A nanobody against a DUF1844 protein

An aspartate in a loop beside a largely helical surface marked this site on the DUF1844 domain-containing protein from a Myxococcales bacterium. Arginines from both CDR1 and CDR3 of the starting nanobody converged on it. The structures and binding effects described here, however plausible, were computed and not measured.

Target: MTDQSKTKKSEGSSIDFSGFVLSLAQSAAIDLGDAPHKDTGKVERDLPQAKQTIDILHLLRAKTQGNLDGDETRLLDGLLYQLQISFVEAQQLKK

Starting nanobody: QVQLVESGGGSVQAGGSLRLSCAASGNTSRVRTMGWFRQGPGKEREGVASILVGFDITYYTDSVKGRFTISQDNAKNTIYLQMNSLKPEDTAMYFCAGSRWFLYGGLSESDAAYWGRGTQVTVSS

Computed backbone of the complex, before any changes:
């Protein structure tokens, strides 16, 4: 039954854990300069803010340990991995 | 600069199957969501299916659920659409699209930054 709930939900006003962490990951990617701001279309880095958002995702992983299903765990771990790589790359460009 | 190239379209009888491919090239490292749109004769273009690149999080429009499957091969920067149990109403030009956004719950036309030229699928009764 849980597989159907993941494939069924497409409405933008409904949120679950995967949608929540994806929204945070998107905020971090914008602040890393990986994607433009949706409202302005401009790319602007804010590395301190990106770090704060990545730290929030780390905190969520710690606080939810043992309470996530396999798909949620792989998503959160994969997002943190991708964002850490992007953060290091963004720091190097700033130099 | 991202280029999307579709292939695999063609003609098939109702009940048949086709597999579409979309290969991405260029600066693809920040393409976060990819998917398929279709436009039938006299109809508006509609989203069909999407997938988060690097994750198995998918979305399907209701009319194709259970018949179509989107998948990805990240080593080849390619997504696929396996279309089974095809119906005449599936006849359309199928477009590959990509976005820099992490889109949960589907790829909308307004969020797509990159488009392929399309590949025709024709389903005869």
């Amino acid at each position: 039954m849980t597989d159907q709930s993941k494939t069924k939900k497409s409405e933008g006003s409904s949120i679950d854990f995967s949608g929540f962490v994806l929204s945070l990951a998107q905020s971090a990617a914008i602040d890393l300069g990986d994607a433009p701001h949706k409202d302005t279309g401009k790319v602007e880095r804010d590395l301190p803010q990106a770090k704060q958002t990545i730290d929030i995702l780390h905190l969520l992983r710690a606080k939810t340990q043992g309470n996530l299903d396999g798909d949620e765990t792989r998503l959160l771990d994969g997002l943190l991995y991708q964002l850490q790589i992007s953060f290091v790359e963004a720091q190097q460009l700033k130099k | 600069q991202v280029q999307l190239v579709e292939s695999g379209g063609g003609s098939v009888q109702a009940g048949g199957s086709l597999r579409l491919s979309c290969a991405a090239s260029g600066n693809t490292s920040r393409v976060r969501t990819m998917g398929w749109f279709r436009q039938g004769p006299g109809k508006e273009r509609e989203g069909v299916a999407s997938i988060l690149v690097g994750f198995d999080i998918t979305y399907y429009t209701d009319s194709v659920k259970g018949r179509f499957t989107i998948s990805q091969d990240n080593a080849k920067n390619t997504i696929y659409l396996q279309m089974n149990s095809l119906k005449p109403e599936d006849t359309a030009m199928y477009f590959c699209a990509g976005s820099r956004w992490f889109l949960y719950g589907g790829l909308s036309e307004s969020d797509a930054a990159y488009w392929g030229r399309g590949t025709q699928v024709t389903v005869s009764s």

Numbering is sequential along each chain and follows no antibody scheme. Beyond that aspartate, target Asp34, CDR2 lay against target Leu22 and the helix from Leu75 to Gln82, while CDR3 reached from target Asp16 to Lys38. Each step introduced a mutation into the parent sequence, meaning the best nanobody so far.

The first step examined p.Arg32Thr in CDR1, and predicted binding was greatly diminished. Arg32 had formed a salt bridge with target Asp34, which a short, neutral threonine could not replace. The variant could not be placed reliably on the target.

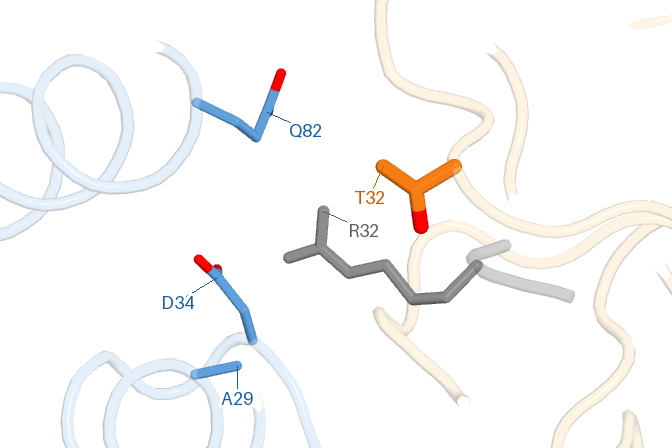
The p.Arg32Thr mutation, with the old side chain in gray, the new in orange, and target Ala29, Asp34 and Gln82 in blue. The close-ups each come from a single predicted structure, whose polar contacts are dashed; the text goes by what most predictions agree on, which may be fewer bonds.

In CDR3, p.Asp111Val seemed to reduce modelled affinity sharply. Asp111 had paired with target Lys38, and no convincing complex emerged with valine, plausibly because the lysine had lost its countercharge.

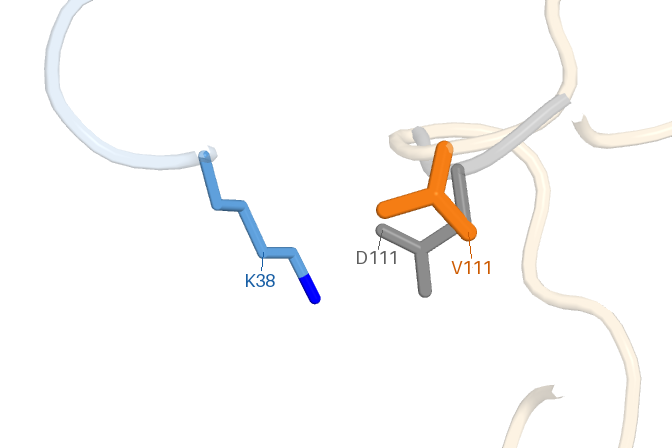
The p.Asp111Val variant laid onto the earlier pose, beside target Lys38.

For the p.Leu52Trp variant in CDR2, binding was predicted to deteriorate severely. Leu52 had rested against target Leu22. The indole may have been too bulky there, although the variant's placement was too uncertain to show it.

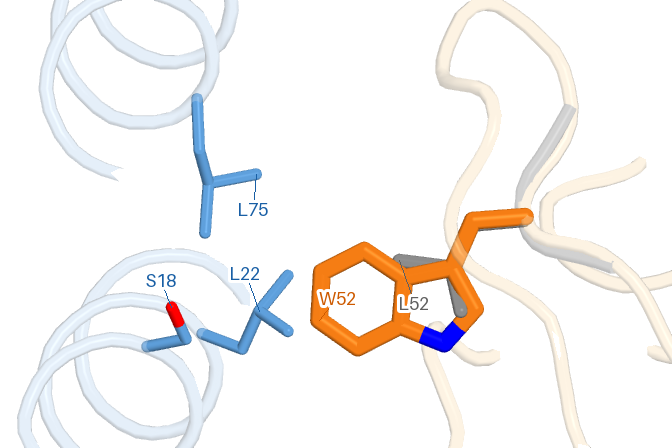
The p.Leu52Trp variant laid onto the earlier pose, with target Ser18, Leu22 and Leu75.

Next came p.Leu52Asn, which greatly weakened computed binding and gave no dependable pose. Asparagine is close to leucine in size but polar, suggesting that the contact with target Leu22 needed a hydrophobic partner.

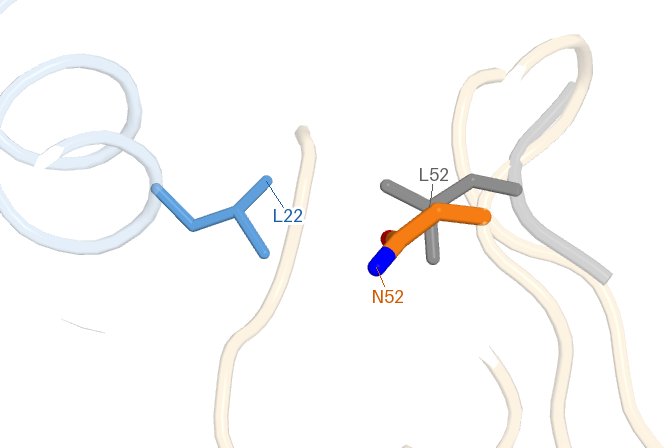
The p.Leu52Asn mutation beside target Leu22.

In CDR3, p.Tyr104Leu appeared to cost much of the predicted affinity. Tyr104 had hydrogen-bonded to target Asp16 and covered Ser18, Gly19 and Leu22. Leucine, with neither ring nor hydroxyl, held only Leu22, and binder Arg30 also lost its salt bridge to target Glu89.

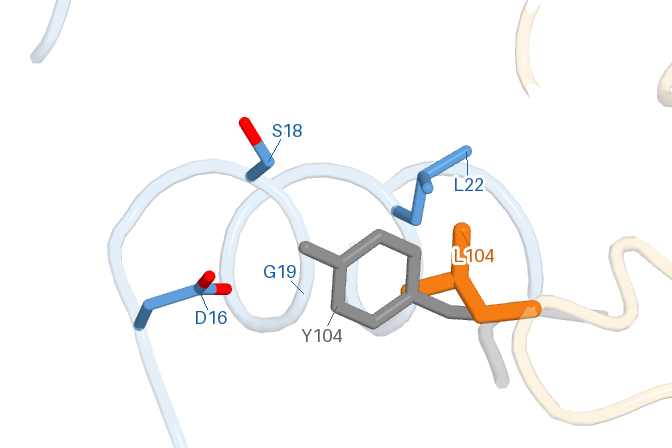
The p.Tyr104Leu mutation with target Asp16, Ser18, Gly19 and Leu22.

With p.Arg30Ser in CDR1, expected binding deteriorated steeply. Arg30 had formed salt bridges with target Asp34 and Glu89. Serine offered neither the reach nor the charge for these, and no reliable bound arrangement was found.

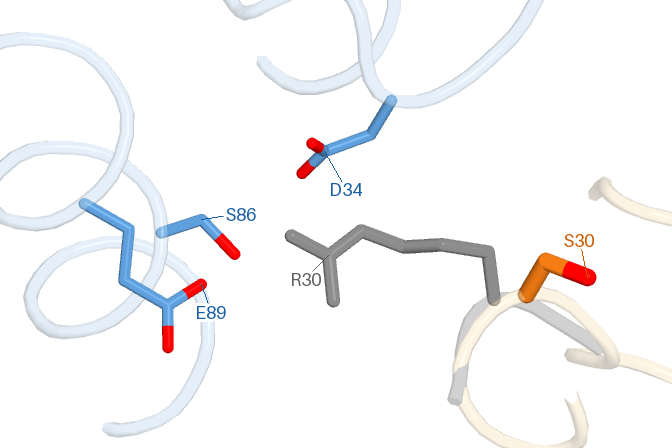
The p.Arg30Ser variant laid onto the earlier pose, with target Asp34, Ser86 and Glu89.

The following step examined p.Thr58Ile in CDR2, and predicted binding was enhanced. Thr58 had only grazed target Lys6, isoleucine made no persistent contact, and binder Trp101 slipped off target Pro36, so the contacts did not explain the gain. This variant became the parent sequence.

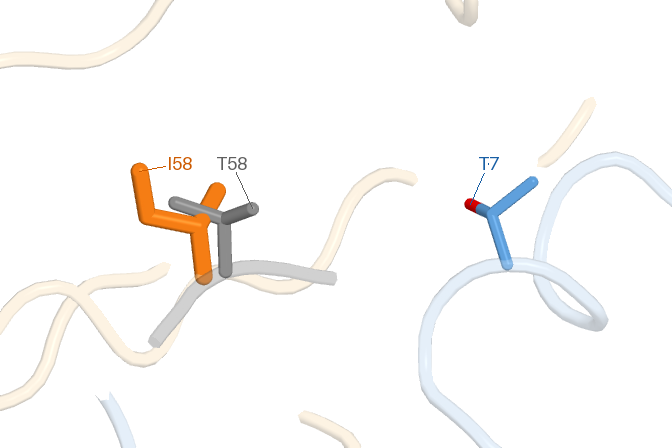
The p.Thr58Ile mutation with target Thr7.

In CDR3, p.Phe102Tyr seemed to diminish modelled affinity greatly. Phe102 had nestled among target Leu22, Ala25, Gln26, Ala29 and Leu79, its backbone hydrogen-bonded to Gln26. Tyrosine kept that bond and added one to target Gln82, but the nanobody shifted and the ring left Gln26 and Ala29. This mostly apolar pocket probably accommodated the hydroxyl poorly.

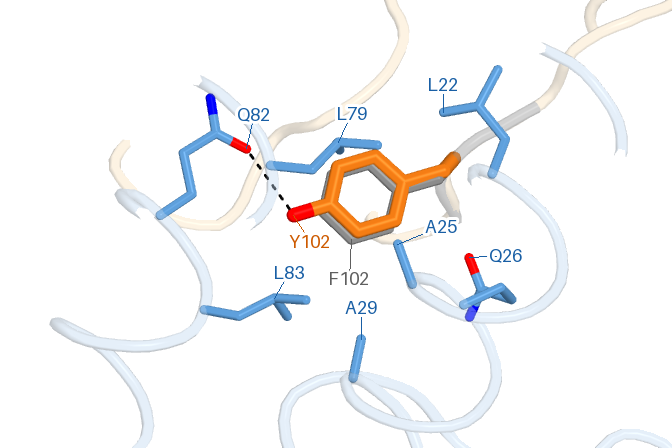
The p.Phe102Tyr mutation among target Leu22, Ala25, Gln26, Ala29, Leu79 and Gln82.

For the p.Leu52Thr variant, computed binding deteriorated. Threonine gave up leucine's contact with target Leu22, presumably being too short and polar. Binder Ile57 picked up that leucine, but binder Arg32 lost the hydrogen bonds it made to target Gln82 and Ser86 in the parent sequence.

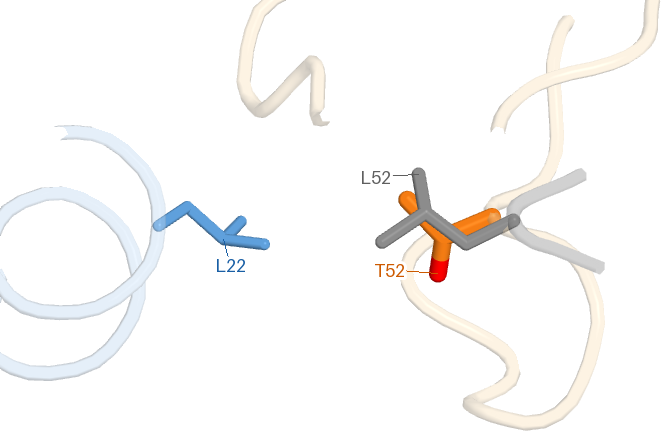
The p.Leu52Thr mutation beside target Leu22.

When p.Phe102Leu was examined, predicted binding fell sharply. Leucine retained target Leu22, Ala25 and Gln26 but no longer reached Ala29 or Leu79, and CDR1 lost polar links to target Gln82, Ser86 and Glu89. The full ring was apparently needed to span the pocket.

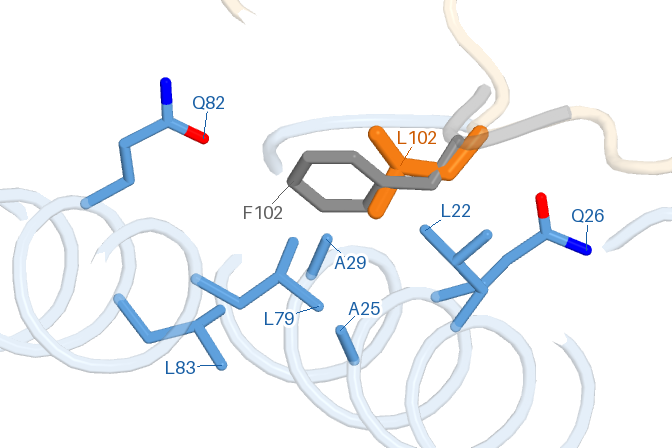
The p.Phe102Leu mutation among target Leu22, Ala25, Gln26, Ala29 and Leu79.

Repeated alongside binder Ile58, p.Arg30Ser again appeared to lower modelled affinity severely. The salt bridges to target Asp34 and Glu89 vanished, serine found no lasting partner, and the nanobody moved, suggesting that the long cationic side chain had helped orient it.

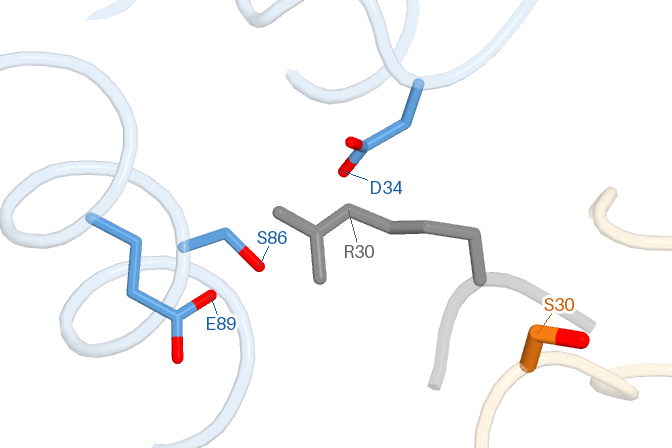
The p.Arg30Ser mutation with target Asp34, Ser86 and Glu89.

For p.Leu52Phe, binding was expected to deteriorate greatly. No trustworthy pose remained once the leucine facing target Leu22 became aromatic. As with tryptophan, hydrophobicity alone seemed insufficient without a fitting size and shape.

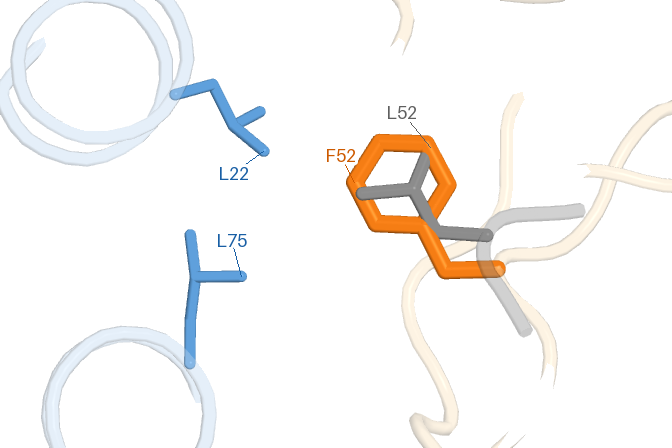
The p.Leu52Phe mutation with target Leu22 and Leu75.

The next step examined p.Phe55Leu in CDR2, and predicted binding was essentially unaffected. Leucine preserved the packing against target Leu75, Gly78 and Leu79. It lost target Gln82, which gained a backbone hydrogen bond with binder Val53. Aromaticity looked dispensable here, though the parent sequence kept Phe55.

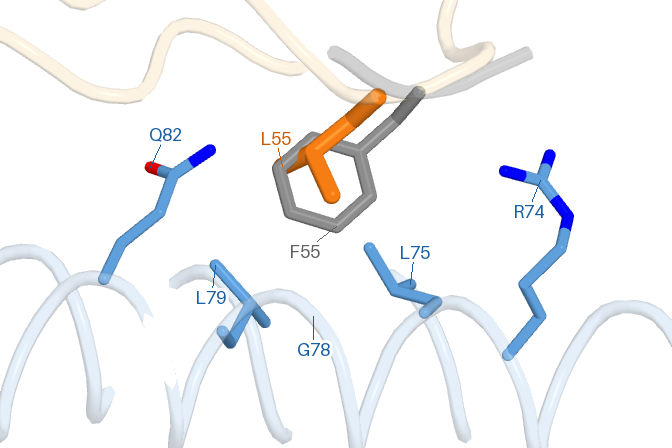
The p.Phe55Leu mutation with target Arg74, Leu75, Gly78, Leu79 and Gln82.

In CDR3, p.Trp101Ala seemed to diminish computed affinity. The indole had lain against target Gln26, Ile30 and Lys38, whereas alanine merely brushed Gln26. The nanobody resettled, and a new salt bridge from binder Arg100 to target Asp34 apparently could not make up for the missing surface.

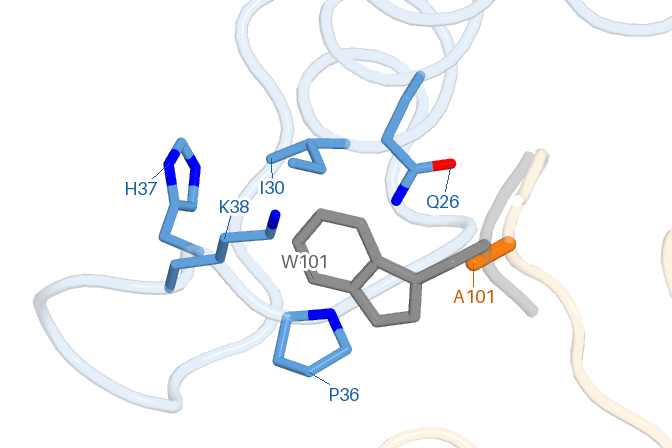
The p.Trp101Ala mutation with target Gln26, Ile30, Pro36, His37 and Lys38.

For the p.Tyr104Val variant, modelled binding worsened drastically. Valine touched only target Leu22, abandoning Asp16, Ser18 and Gly19. A glycine leaves a flat patch on a helix, which probably suited a ring better than a short, branched side chain.

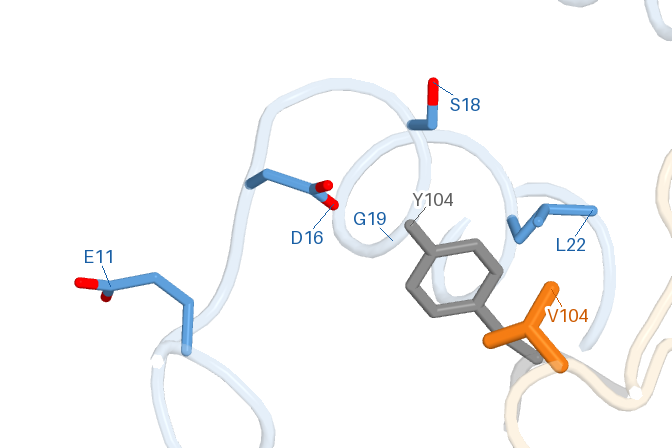
The p.Tyr104Val mutation with target Asp16, Ser18, Gly19 and Leu22.

Then p.Tyr104Asn was examined, and predicted binding was greatly reduced. Asparagine likewise kept only target Leu22. Although able to donate a hydrogen bond, it made none to target Asp16, so tyrosine's reach presumably mattered along with its polarity.

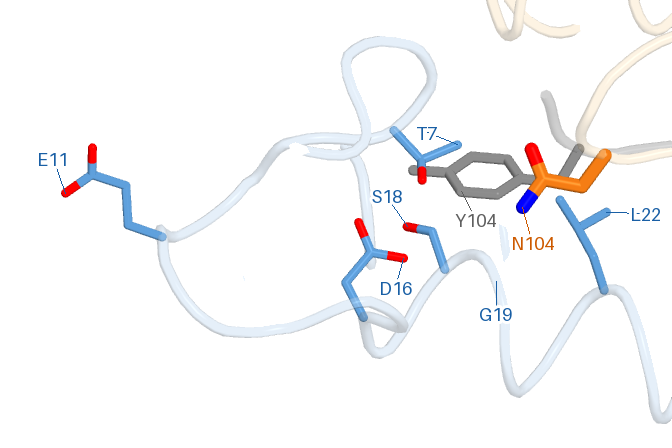
The p.Tyr104Asn mutation with target Asp16, Ser18, Gly19 and Leu22.

In CDR1, p.Arg30Lys seemed to enhance computed affinity. Lysine kept the salt bridge to target Glu89 and still leaned on Asp34, while giving up the Asp34 salt bridge and the contact with Ser86. Retaining a long cation plausibly separated it from serine, but the contacts did not reveal why it surpassed arginine. Lys30 joined Ile58 in the parent sequence.

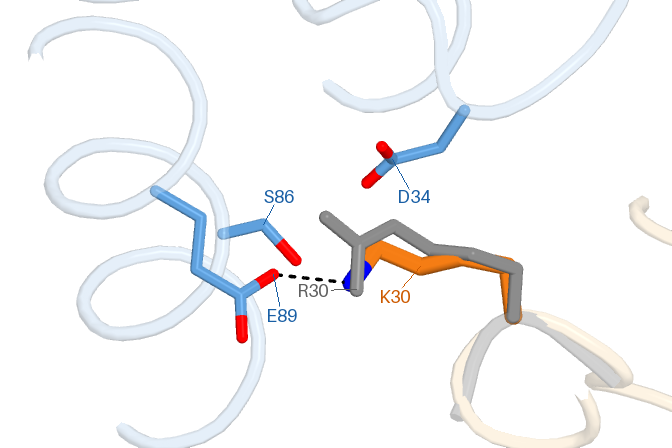
The p.Arg30Lys mutation with target Asp34, Ser86 and Glu89.

For the p.Trp101Tyr variant, binding was predicted to improve. In the parent sequence, tryptophan had contacted target Gln26, Pro36 and Lys38. Tyrosine kept these, added Ile30 and Ala35, and hydrogen-bonded to the Pro36 backbone. The smaller ring with its polar tip probably fitted the target loop more closely, and the mutation was carried forward.

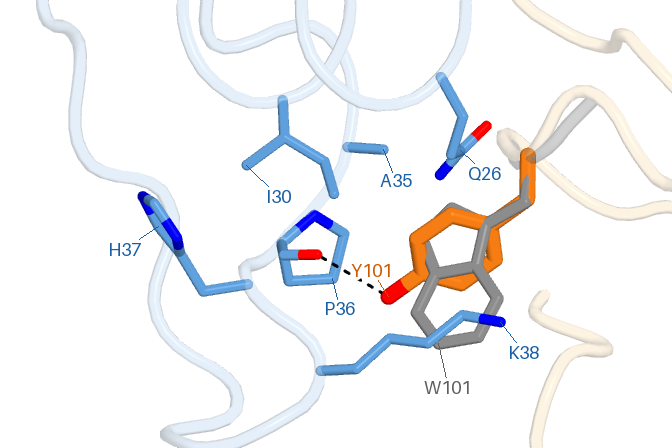
The p.Trp101Tyr mutation with target Gln26, Ile30, Ala35, Pro36 and Lys38.

Next p.Tyr101Gly was examined, and modelled binding was greatly diminished. Glycine only skimmed target Gln26 and Ala35, forfeiting the ring's packing and the bond to Pro36, and it may also have loosened CDR3. New salt bridges from binder Lys30 and Arg100 to target Asp34 did not compensate.

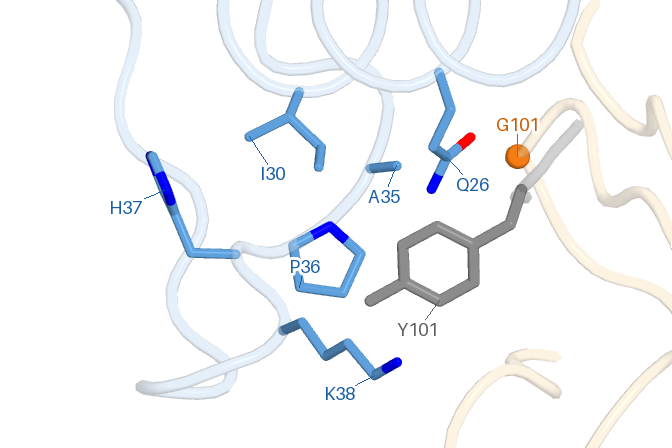
The p.Tyr101Gly mutation with target Gln26, Ile30, Ala35, Pro36 and Lys38.

The best design overall carried p.Arg30Lys, p.Thr58Ile and p.Trp101Tyr. It was predicted to bind far better than the starting nanobody, and its interface was modelled with confidence.

Final nanobody: QVQLVESGGGSVQAGGSLRLSCAASGNTSKVRTMGWFRQGPGKEREGVASILVGFDIIYYTDSVKGRFTISQDNAKNTIYLQMNSLKPEDTAMYFCAGSRYFLYGGLSESDAAYWGRGTQVTVSS

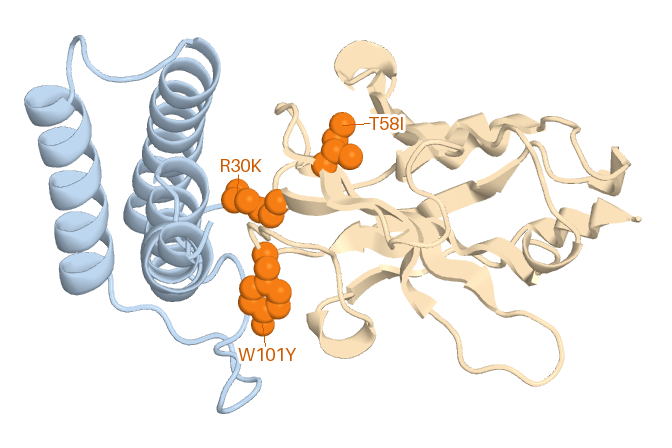
The final complex, with the target in pale blue, the nanobody in pale orange, and the side chains of binder Lys30, Ile58 and Tyr101 as orange spheres.

Against this target, the predictions favored a CDR3 with closely matched aromatics. Binder Tyr101 followed the loop around target Pro36, Phe102 filled the apolar space between target Ala29 and Leu79, and Tyr104 lay over target Gly19 to reach Asp16. Removing any of these rings was costly, as was adding a hydroxyl at 102. In CDR2 they favored leucine at 52 against target Leu22 over both aromatic and polar replacements, whereas 55 accepted phenylalanine or leucine. Isoleucine was preferred at 58 for no evident reason at the interface.

Around this core, the predictions favored complementary charges: a long cation at binder position 30, preferably lysine, for target Glu89, binder Arg32 for target Asp34, and binder Asp111 for target Lys38. Short, neutral side chains were the ones to avoid at those positions, and extra polar contacts did not rescue variants that had lost packing around the CDR3 rings.